# Supplementary Note: Residue replacements in a nanobody modelled against the antidote protein VapI

The target was the plasmid maintenance system antidote protein VapI from Micrococcales, shown here as a sequence that may be a single domain of the protein. The binder was a nanobody, a single-domain antibody fragment. Both chains are numbered sequentially along the sequences shown, not by an antibody numbering scheme.

Target sequence: MPNRNGSTLLDRTVAGEVRAEIARHRDVSVSHIAEALDIRRATLSARLNGHVPFSPSLLSDVAQLLGTSASALTARAEALIANSDRASA

Starting nanobody sequence: EVQLVESGGGLVQTGDSLRLSCAASGSAFYGWQIAWFRQAPGKQRELVARVNFIGGTDYADFAKVRFTISRDTAKQTVYLQMSSLRPEDTAVYYCAVFGRRSSYWGQGTQVTVSS

Folding the sequences together gives this model.
């Protein structure tokens, strides 16, 4: 089987930021997003739970549906990691 | 697949209100955008209002004050509430869903506003 990377801290933190963004929209569900993107719900759930990294294109599509951008979500994730490192140092 | 059915059109008087409905069947109602368009005789089809995936709305200038787009996710239905109707609002009104790869259009509902 092809070798694949497991989820890193950044990948899991990005997933957390996507989950947080979804939660801001009370009438939006994971099923609604999967339908809009024409993908299986399980495929999206694996990324949201941090088991599989978001591809850049999938992250971009989800972010755009949610009214934001992949770059904004990634920057928020990186800032959280940076703050955590500083706090524990 | 998505099938769209508009309803709520009819003949009304200047100043009246109407609520148009667009009911969707099938699994892909949650597209990137859902919109109302209208086409008057001899004119090009024009946007009236749209609602995006997260509920953000946008309106044509003529519609900003008098019309409201909304959706009911539980019923898979989009509404256009039209108030203070004028003869120039006479048109066929179409519901459309714009997905990632395709668009779906209803057959339209006639709105006629008499003076």
């Amino acid at each position: 089987m092809p070798n694949r990377n497991g989820s890193t801290l950044l990948d899991r933190t990005v997933a957390g930021e996507v989950r947080a963004e979804i939660a801001r929209h009370r009438d939006v569900s994971v099923s609604h997003i999967a339908e809009a993107l024409d993908i299986r719900r399980a495929t999206l759930s694996a990324r949201l739970n941090g088991h599989v990294p978001f591809s850049p294109s999938l992250l971009s599509d989800v972010a755009q549906l949610l009214g934001t951008s992949a770059s904004a979500l990634t920057a928020r994730a990186e800032a959280l990691i940076a703050n955590s490192d500083r706090a524990s140092a | 697949e998505v099938q769209l059915v508009e309803s709520g059109g009819g003949l009304v008087q200047t100043g009246d209100s109407l609520r148009l409905s667009c009911a969707a069947s099938g699994s892909a109602f949650y597209g990137w955008q859902i919109a109302w368009f209208r086409q008057a005789p001899g004119k090009q089809r024009e946007l009236v209002a749209r609602v995006n995936f997260i509920g953000g709305t946008d309106y044509a200038d003529f519609a900003k004050v008098r019309f409201t787009i909304s959706r009911d996710t539980a019923k898979q239905t989009v509404y256009l509430q039209m108030s203070s109707l004028r003869p120039e609002d006479t048109a066929v009104y179409y519901c459309a869903v714009f997905g990632r790869r395709s668009s779906y259009w209803g057959q339209g509902t006639q709105v006629t506003v008499s003076s």

All structures and all verdicts on binding were computed; none was measured.

## The site and the starting interface

The site on the target combined helical residues, including His32, Ile33, Glu35, Ala36, Leu37, Asp61, Gln64 and Leu65, with loop residues such as His25, Val28 and Asp38. It was therefore a largely nonpolar surface with acidic groups around it.

In the starting model, the nanobody met this surface with three loops. From CDR1, Tyr30 hydrogen-bonded to and packed against target His32, while Trp32 covered Leu37, Asp61, Gln64 and Leu65. From CDR2, Phe53 lay against Val28, His32, Ile33, Ala36 and Leu65, and Ile54 against His25 and Leu66. From CDR3, Arg100 formed a salt bridge with Asp61 and a hydrogen bond to the backbone of Leu37. Each mutant below carried one or two replacements and was compared with the running best, which at first was the starting design.

## CDR3 beside Asp38

The first mutant changed Arg101 to Leu, and the calculation judged it neutral. Arg101 had made no steady contact with the target. Leu101 gained a hydrogen bond from its backbone to target Asp38, and neighboring Arg100 gained contacts with Ala36, Leu37 and Asp38. The new bond at position 101 did not involve the side chain, which may be why the exchange mattered so little. The running best kept Arg101.

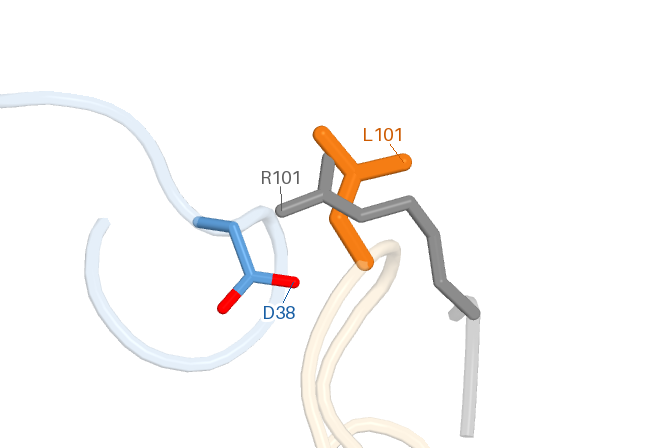
Arg101 to Leu beside target Asp38, with the old side chain in gray, the new one in orange and the target residue in blue. Each close-up shows one of several predicted models, with close polar atoms joined by dashes; the text counts only contacts that most of the models share.

## CDR1 and CDR2 around His32

The next mutant combined Tyr30 to Leu with Phe53 to Leu. Predicted affinity was lower. Leu30 lost the hydrogen bond to target His32 and kept only marginal contact with His32 and Ala36. Leu53 still packed on Val28, Ile33 and Leu65 but no longer on His32 or Ala36. Leucine is nonpolar but lacks an aromatic ring, so reduced coverage probably contributed; the pair does not show which replacement cost more.

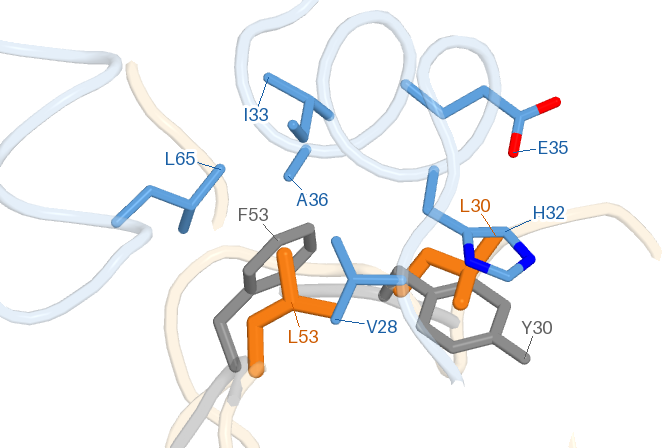
Tyr30 to Leu and Phe53 to Leu, with target residues Val28, His32, Ile33, Glu35, Ala36 and Leu65.

Phe53 to Ala, tested alone, was strongly disfavored by the calculation. Phe53 had touched five target residues: Val28, His32, Ile33, Ala36 and Leu65. The mutant's binding mode could not be modelled reliably, so its own contacts are unknown. The likely reason for the large drop is size, since alanine is far too small to replace the phenylalanine ring.

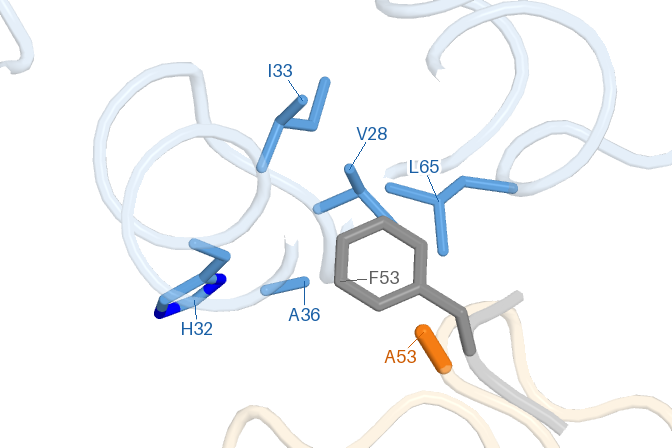
Phe53 to Ala, laid onto the earlier design's pose, with target residues Val28, His32, Ile33, Ala36 and Leu65.

Ile54 to Tyr, at the neighboring CDR2 position, was predicted to be deleterious. Ile54 had packed against target His25 and Leu66. No dependable contacts could be assigned to Tyr54. Tyrosine is bulkier and more polar than isoleucine, and either property may have suited this small contact poorly.

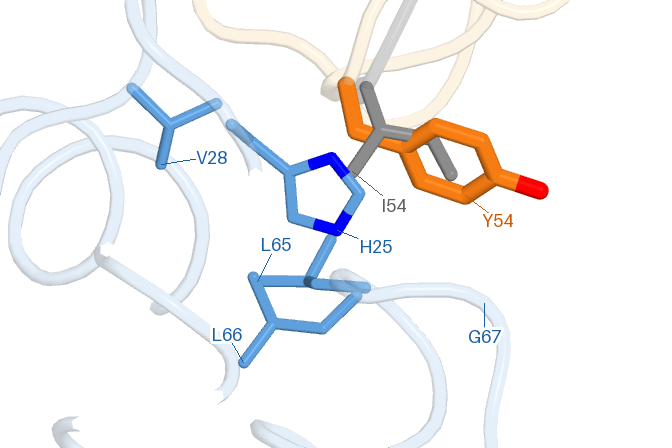
Ile54 to Tyr, laid onto the earlier design's pose, with target residues His25, Val28, Leu65, Leu66 and Gly67.

A further double mutant joined Tyr30 to Thr with Phe53 to Tyr, and its predicted affinity was much lower. The running best still had Tyr30 bonded to His32 and Phe53 spread over its five-residue patch. Neither new side chain could be placed with any certainty. Tyr53 would have brought a polar hydroxyl to a mostly nonpolar patch, a plausible source of trouble, but this mutant alone could not separate that effect from the change at position 30.

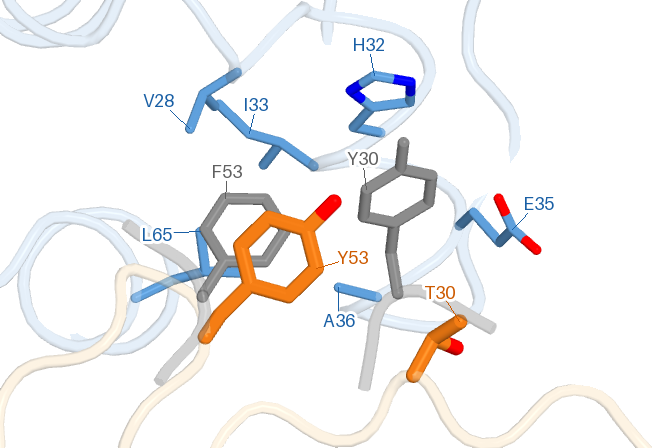
Tyr30 to Thr and Phe53 to Tyr, with target residues Val28, His32, Ile33, Glu35, Ala36 and Leu65.

With Tyr30 to Asp, position 30 was changed by itself, and the calculation disfavored the mutant. The replacement removed the aromatic ring that had packed on His32 and introduced a negative charge. Although the new contacts could not be determined, target Glu35 lies close to this position, so repulsion between like charges is a reasonable inference.

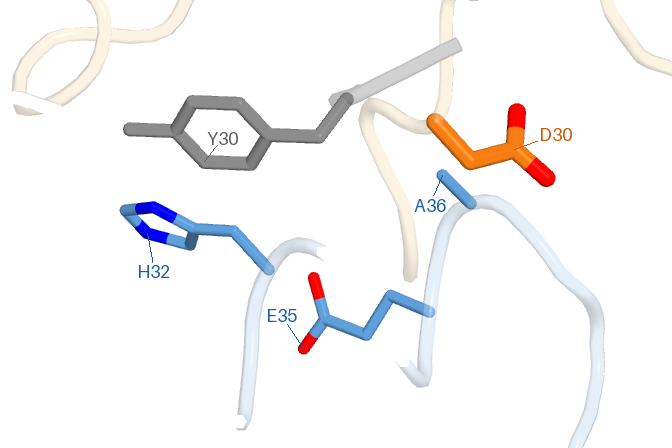
Tyr30 to Asp, with target residues His32, Glu35 and Ala36.

Phe53 to Arg returned to CDR2 and was predicted to be strongly deleterious. The nonpolar ring over Val28, His32, Ile33, Ala36 and Leu65 gave way to a long, charged side chain, for which the model offered no trustworthy placement. Burying a charge against such a patch is generally costly, which probably accounts for the result.

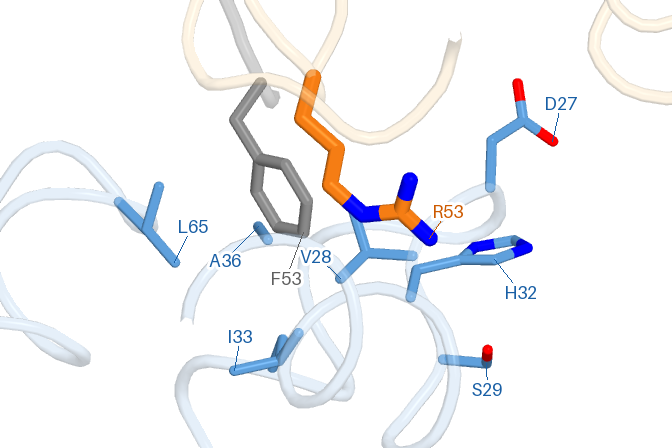
Phe53 to Arg, laid onto the earlier design's pose, with target residues Asp27, Val28, Ser29, His32, Ile33, Ala36 and Leu65.

## CDR3 and CDR1 around Glu35

Gly99 to Arg, in CDR3, was predicted to be beneficial, and Arg99 was carried forward in a new running best. Gly99 had made no steady contact with the target. Arg99 packed on Glu35, Ala36 and Asp38, and its side chain hydrogen-bonded to the backbone of Glu35. Arg100 also gained contacts with Ala36 and Leu37, and the backbone of Arg101 now bonded to Asp38. A long, positively charged side chain plausibly suited this acidic edge, where glycine had offered no side chain at all.

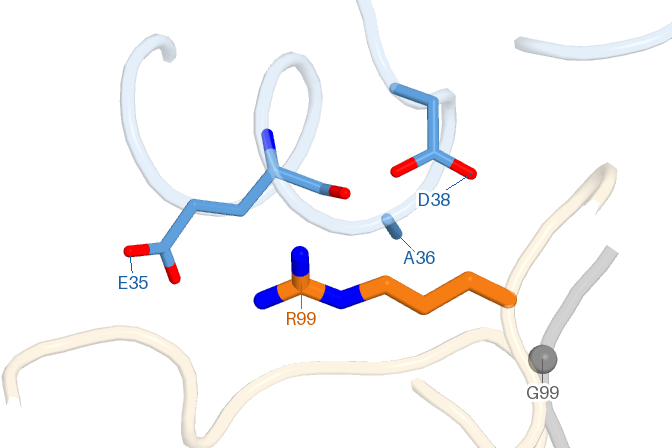
Gly99 to Arg, with target residues Glu35, Ala36 and Asp38.

The following mutant paired Tyr30 to Ser with Arg101 to Asn. Predicted affinity was higher again, and both replacements entered the running best. Tyr30 had been packing on His32; Ser30 packed on both His32 and Glu35 and hydrogen-bonded to Glu35. Asn101 kept the backbone hydrogen bond to Asp38 that Arg101 had made and added packing on the same residue. A small, polar, uncharged serine seems compatible with Glu35, but the pair was tested together, so the gain could not yet be assigned to either member.

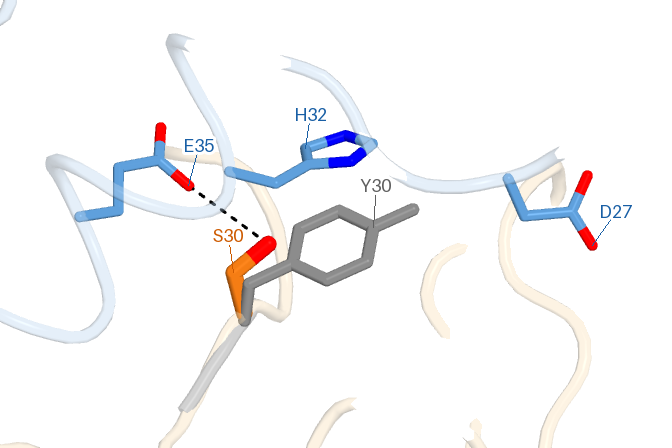
Tyr30 to Ser, with target residues Asp27, His32 and Glu35.

## CDR2 over Val28 and Leu65

Phe53 to Tyr was now tested without a partner, and the calculation strongly disfavored it. Phe53 had kept its full set of contacts with Val28, His32, Ile33, Ala36 and Leu65, whereas those of Tyr53 could not be resolved. The two side chains differ by a single hydroxyl, so added polarity is the most likely objection. The result also suggests that the same replacement had weighed heavily in the earlier pairing with Thr30.

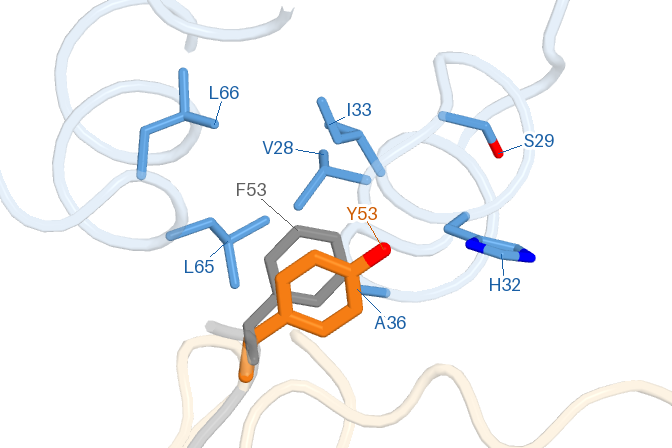
Phe53 to Tyr, with target residues Val28, Ser29, His32, Ile33, Ala36, Leu65 and Leu66.

## CDR1 and CDR3 from Glu35 to Asp61

Ser27 to Ile and Arg100 to Gln were introduced together, and predicted affinity was much lower. Ser27 had made only slight contact with Glu35. Arg100 had been far more engaged, with a salt bridge to Asp61, packing on Leu37 and hydrogen bonds to the backbones of Ala36 and Leu37. Glutamine has no charge and could not have kept the salt bridge, but the mutant's contacts were not reliably modelled, and the damage cannot be assigned to one replacement.

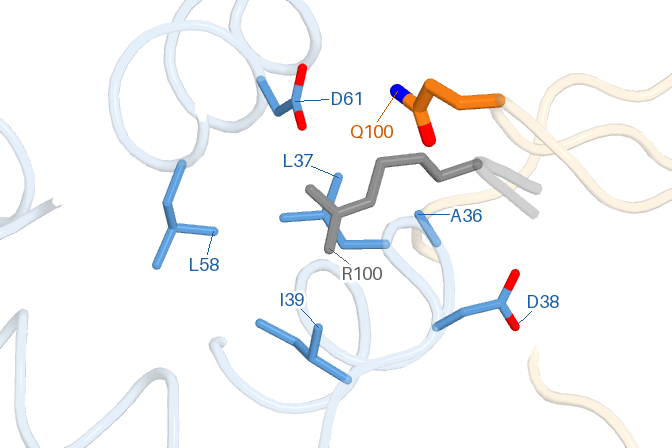
Arg100 to Gln, laid onto the earlier design's pose, with target residues Ala36, Leu37, Asp38, Ile39, Leu58 and Asp61.

Asn101 to Arg restored the original residue at that position and was predicted to be neutral. Arg101 retained the backbone hydrogen bond to Asp38 but not the packing of Asn101. Elsewhere, Trp32 lost its contact with Gln64, and Arg100 lost its bond to the backbone of Leu37. Since reverting Asn101 cost little, Ser30 probably supplied most of the gain seen when the two arrived together. Asn101 stayed in the running best.

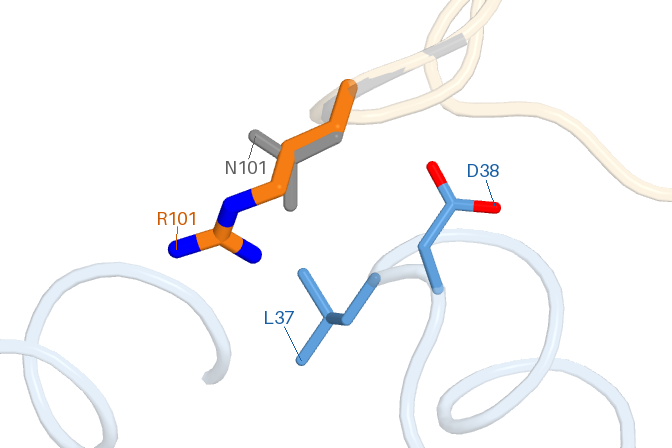
Asn101 to Arg, with target residues Leu37 and Asp38.

Ala28 to Gly, in CDR1, left predicted affinity essentially unchanged. Ala28 had only grazed His32 and Glu35, and Gly28 still grazed Glu35. Removing one methyl group from so light a contact would be expected to matter little. The running best retained Ala28.

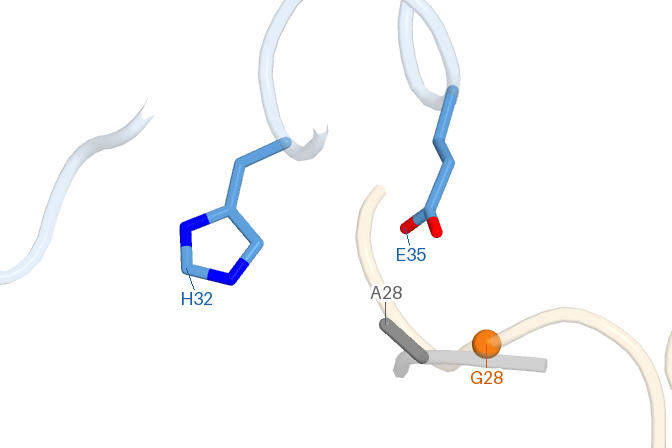
Ala28 to Gly, with target residues His32 and Glu35.

Trp32 to Arg was predicted to be strongly deleterious. Trp32 had covered Leu37, Asp61, Gln64 and Leu65 with a broad aromatic surface. Arg32 could not be placed convincingly, and even the nearby acidic Asp61 did not rescue it. Loss of the large nonpolar surface is the probable reason.

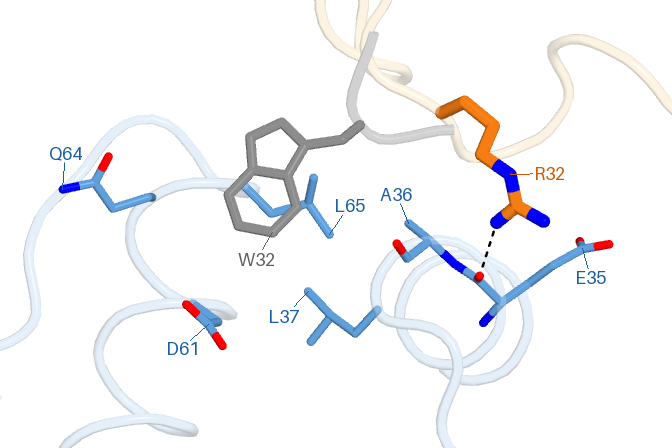
Trp32 to Arg, with target residues Glu35, Ala36, Leu37, Asp61, Gln64 and Leu65.

## CDR2 and CDR3 across the helical surface

Phe53 to His was strongly disfavored by the calculation. Histidine has a ring, but a smaller and more polar one than the phenylalanine that had packed on Val28, His32, Ile33, Ala36 and Leu65. No clear contacts emerged for His53. Aromaticity without a fully nonpolar character was apparently not enough here.

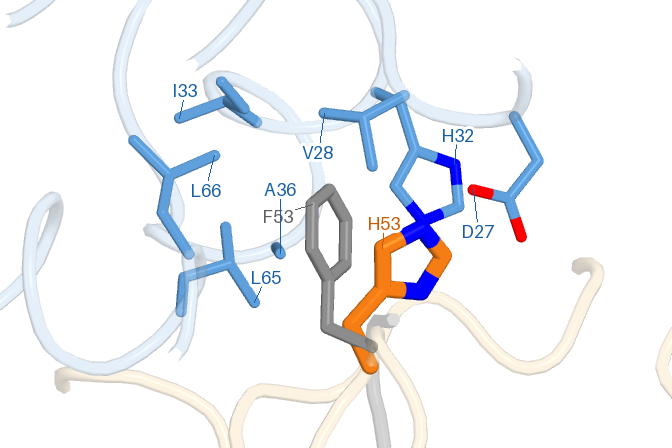
Phe53 to His, with target residues Asp27, Val28, His32, Ile33, Ala36, Leu65 and Leu66.

Arg100 to Thr was predicted to be beneficial, and Thr100 joined the running best. The replacement gave up the salt bridge with Asp61 and the hydrogen bond to the backbone of Leu37. Thr100 kept its packing on Leu37 and its backbone-to-backbone bond with Ala36, while its side chain bonded to the backbone of Ala36 and its own backbone to Asp38. Ser30 also gained a bond to the backbone of His32, and Arg99 a salt bridge with Glu35. These gains may have outweighed the lost charge pair, though the contacts alone do not prove it.

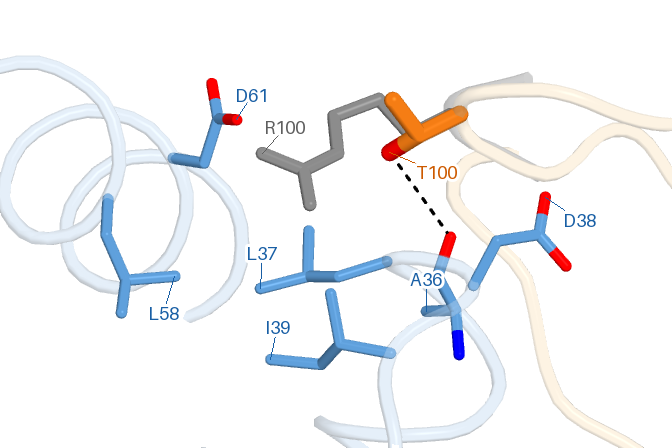
Arg100 to Thr, with target residues Ala36, Leu37, Asp38, Ile39, Leu58 and Asp61.

## The resulting design

The overall best was this last mutant, which differed from the starting design by Ser30, Arg99, Thr100 and Asn101. Its predicted affinity was much higher than that of the starting design, although its modelled interface carried only moderate confidence.

Final nanobody sequence: EVQLVESGGGLVQTGDSLRLSCAASGSAFSGWQIAWFRQAPGKQRELVARVNFIGGTDYADFAKVRFTISRDTAKQTVYLQMSSLRPEDTAVYYCAVFRTNSSYWGQGTQVTVSS

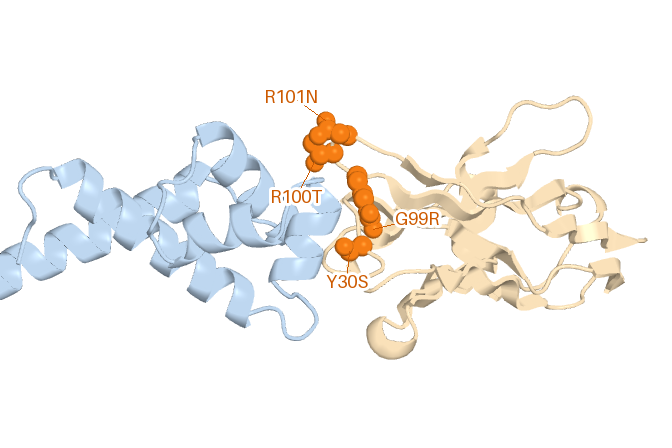
The whole final complex, with the target in pale blue, the binder in pale orange and the side chains that differ from the starting design as orange spheres.

## What this target wants from a binder

The predictions favored a nonpolar, aromatic core. At position 53, phenylalanine outperformed alanine, tyrosine, arginine and histidine by a wide margin, and the one mutant with leucine there, which also changed position 30, fared worse too. Small, polar or charged side chains were best avoided against Val28, Ile33, Ala36 and Leu65. Trp32 appeared similarly important over Leu37 and Leu65, although only arginine was tried in its place. Ile54 was preferred to tyrosine beside His25 and Leu66.

Around this core, the predictions favored polar side chains matched to the acidic edge. Arginine at position 99 suited Glu35 and Asp38. At position 30, small, uncharged serine appeared suitable near His32 and Glu35, whereas aspartate was disfavored; serine's benefit was inferred from a paired mutant and a later reversal. Threonine at position 100 was preferred to arginine, showing that a salt bridge to Asp61 was not essential in the model. Glutamine there remained unresolved because it was tested only alongside Ile27.

Positions 28 and 101 were more forgiving. Glycine at 28 changed little, as did exchanges at 101, where the backbone bond to Asp38 persisted with each residue in the later models. On these predictions, the nonpolar core deserves protection first, and the polar rim offers more room for improvement.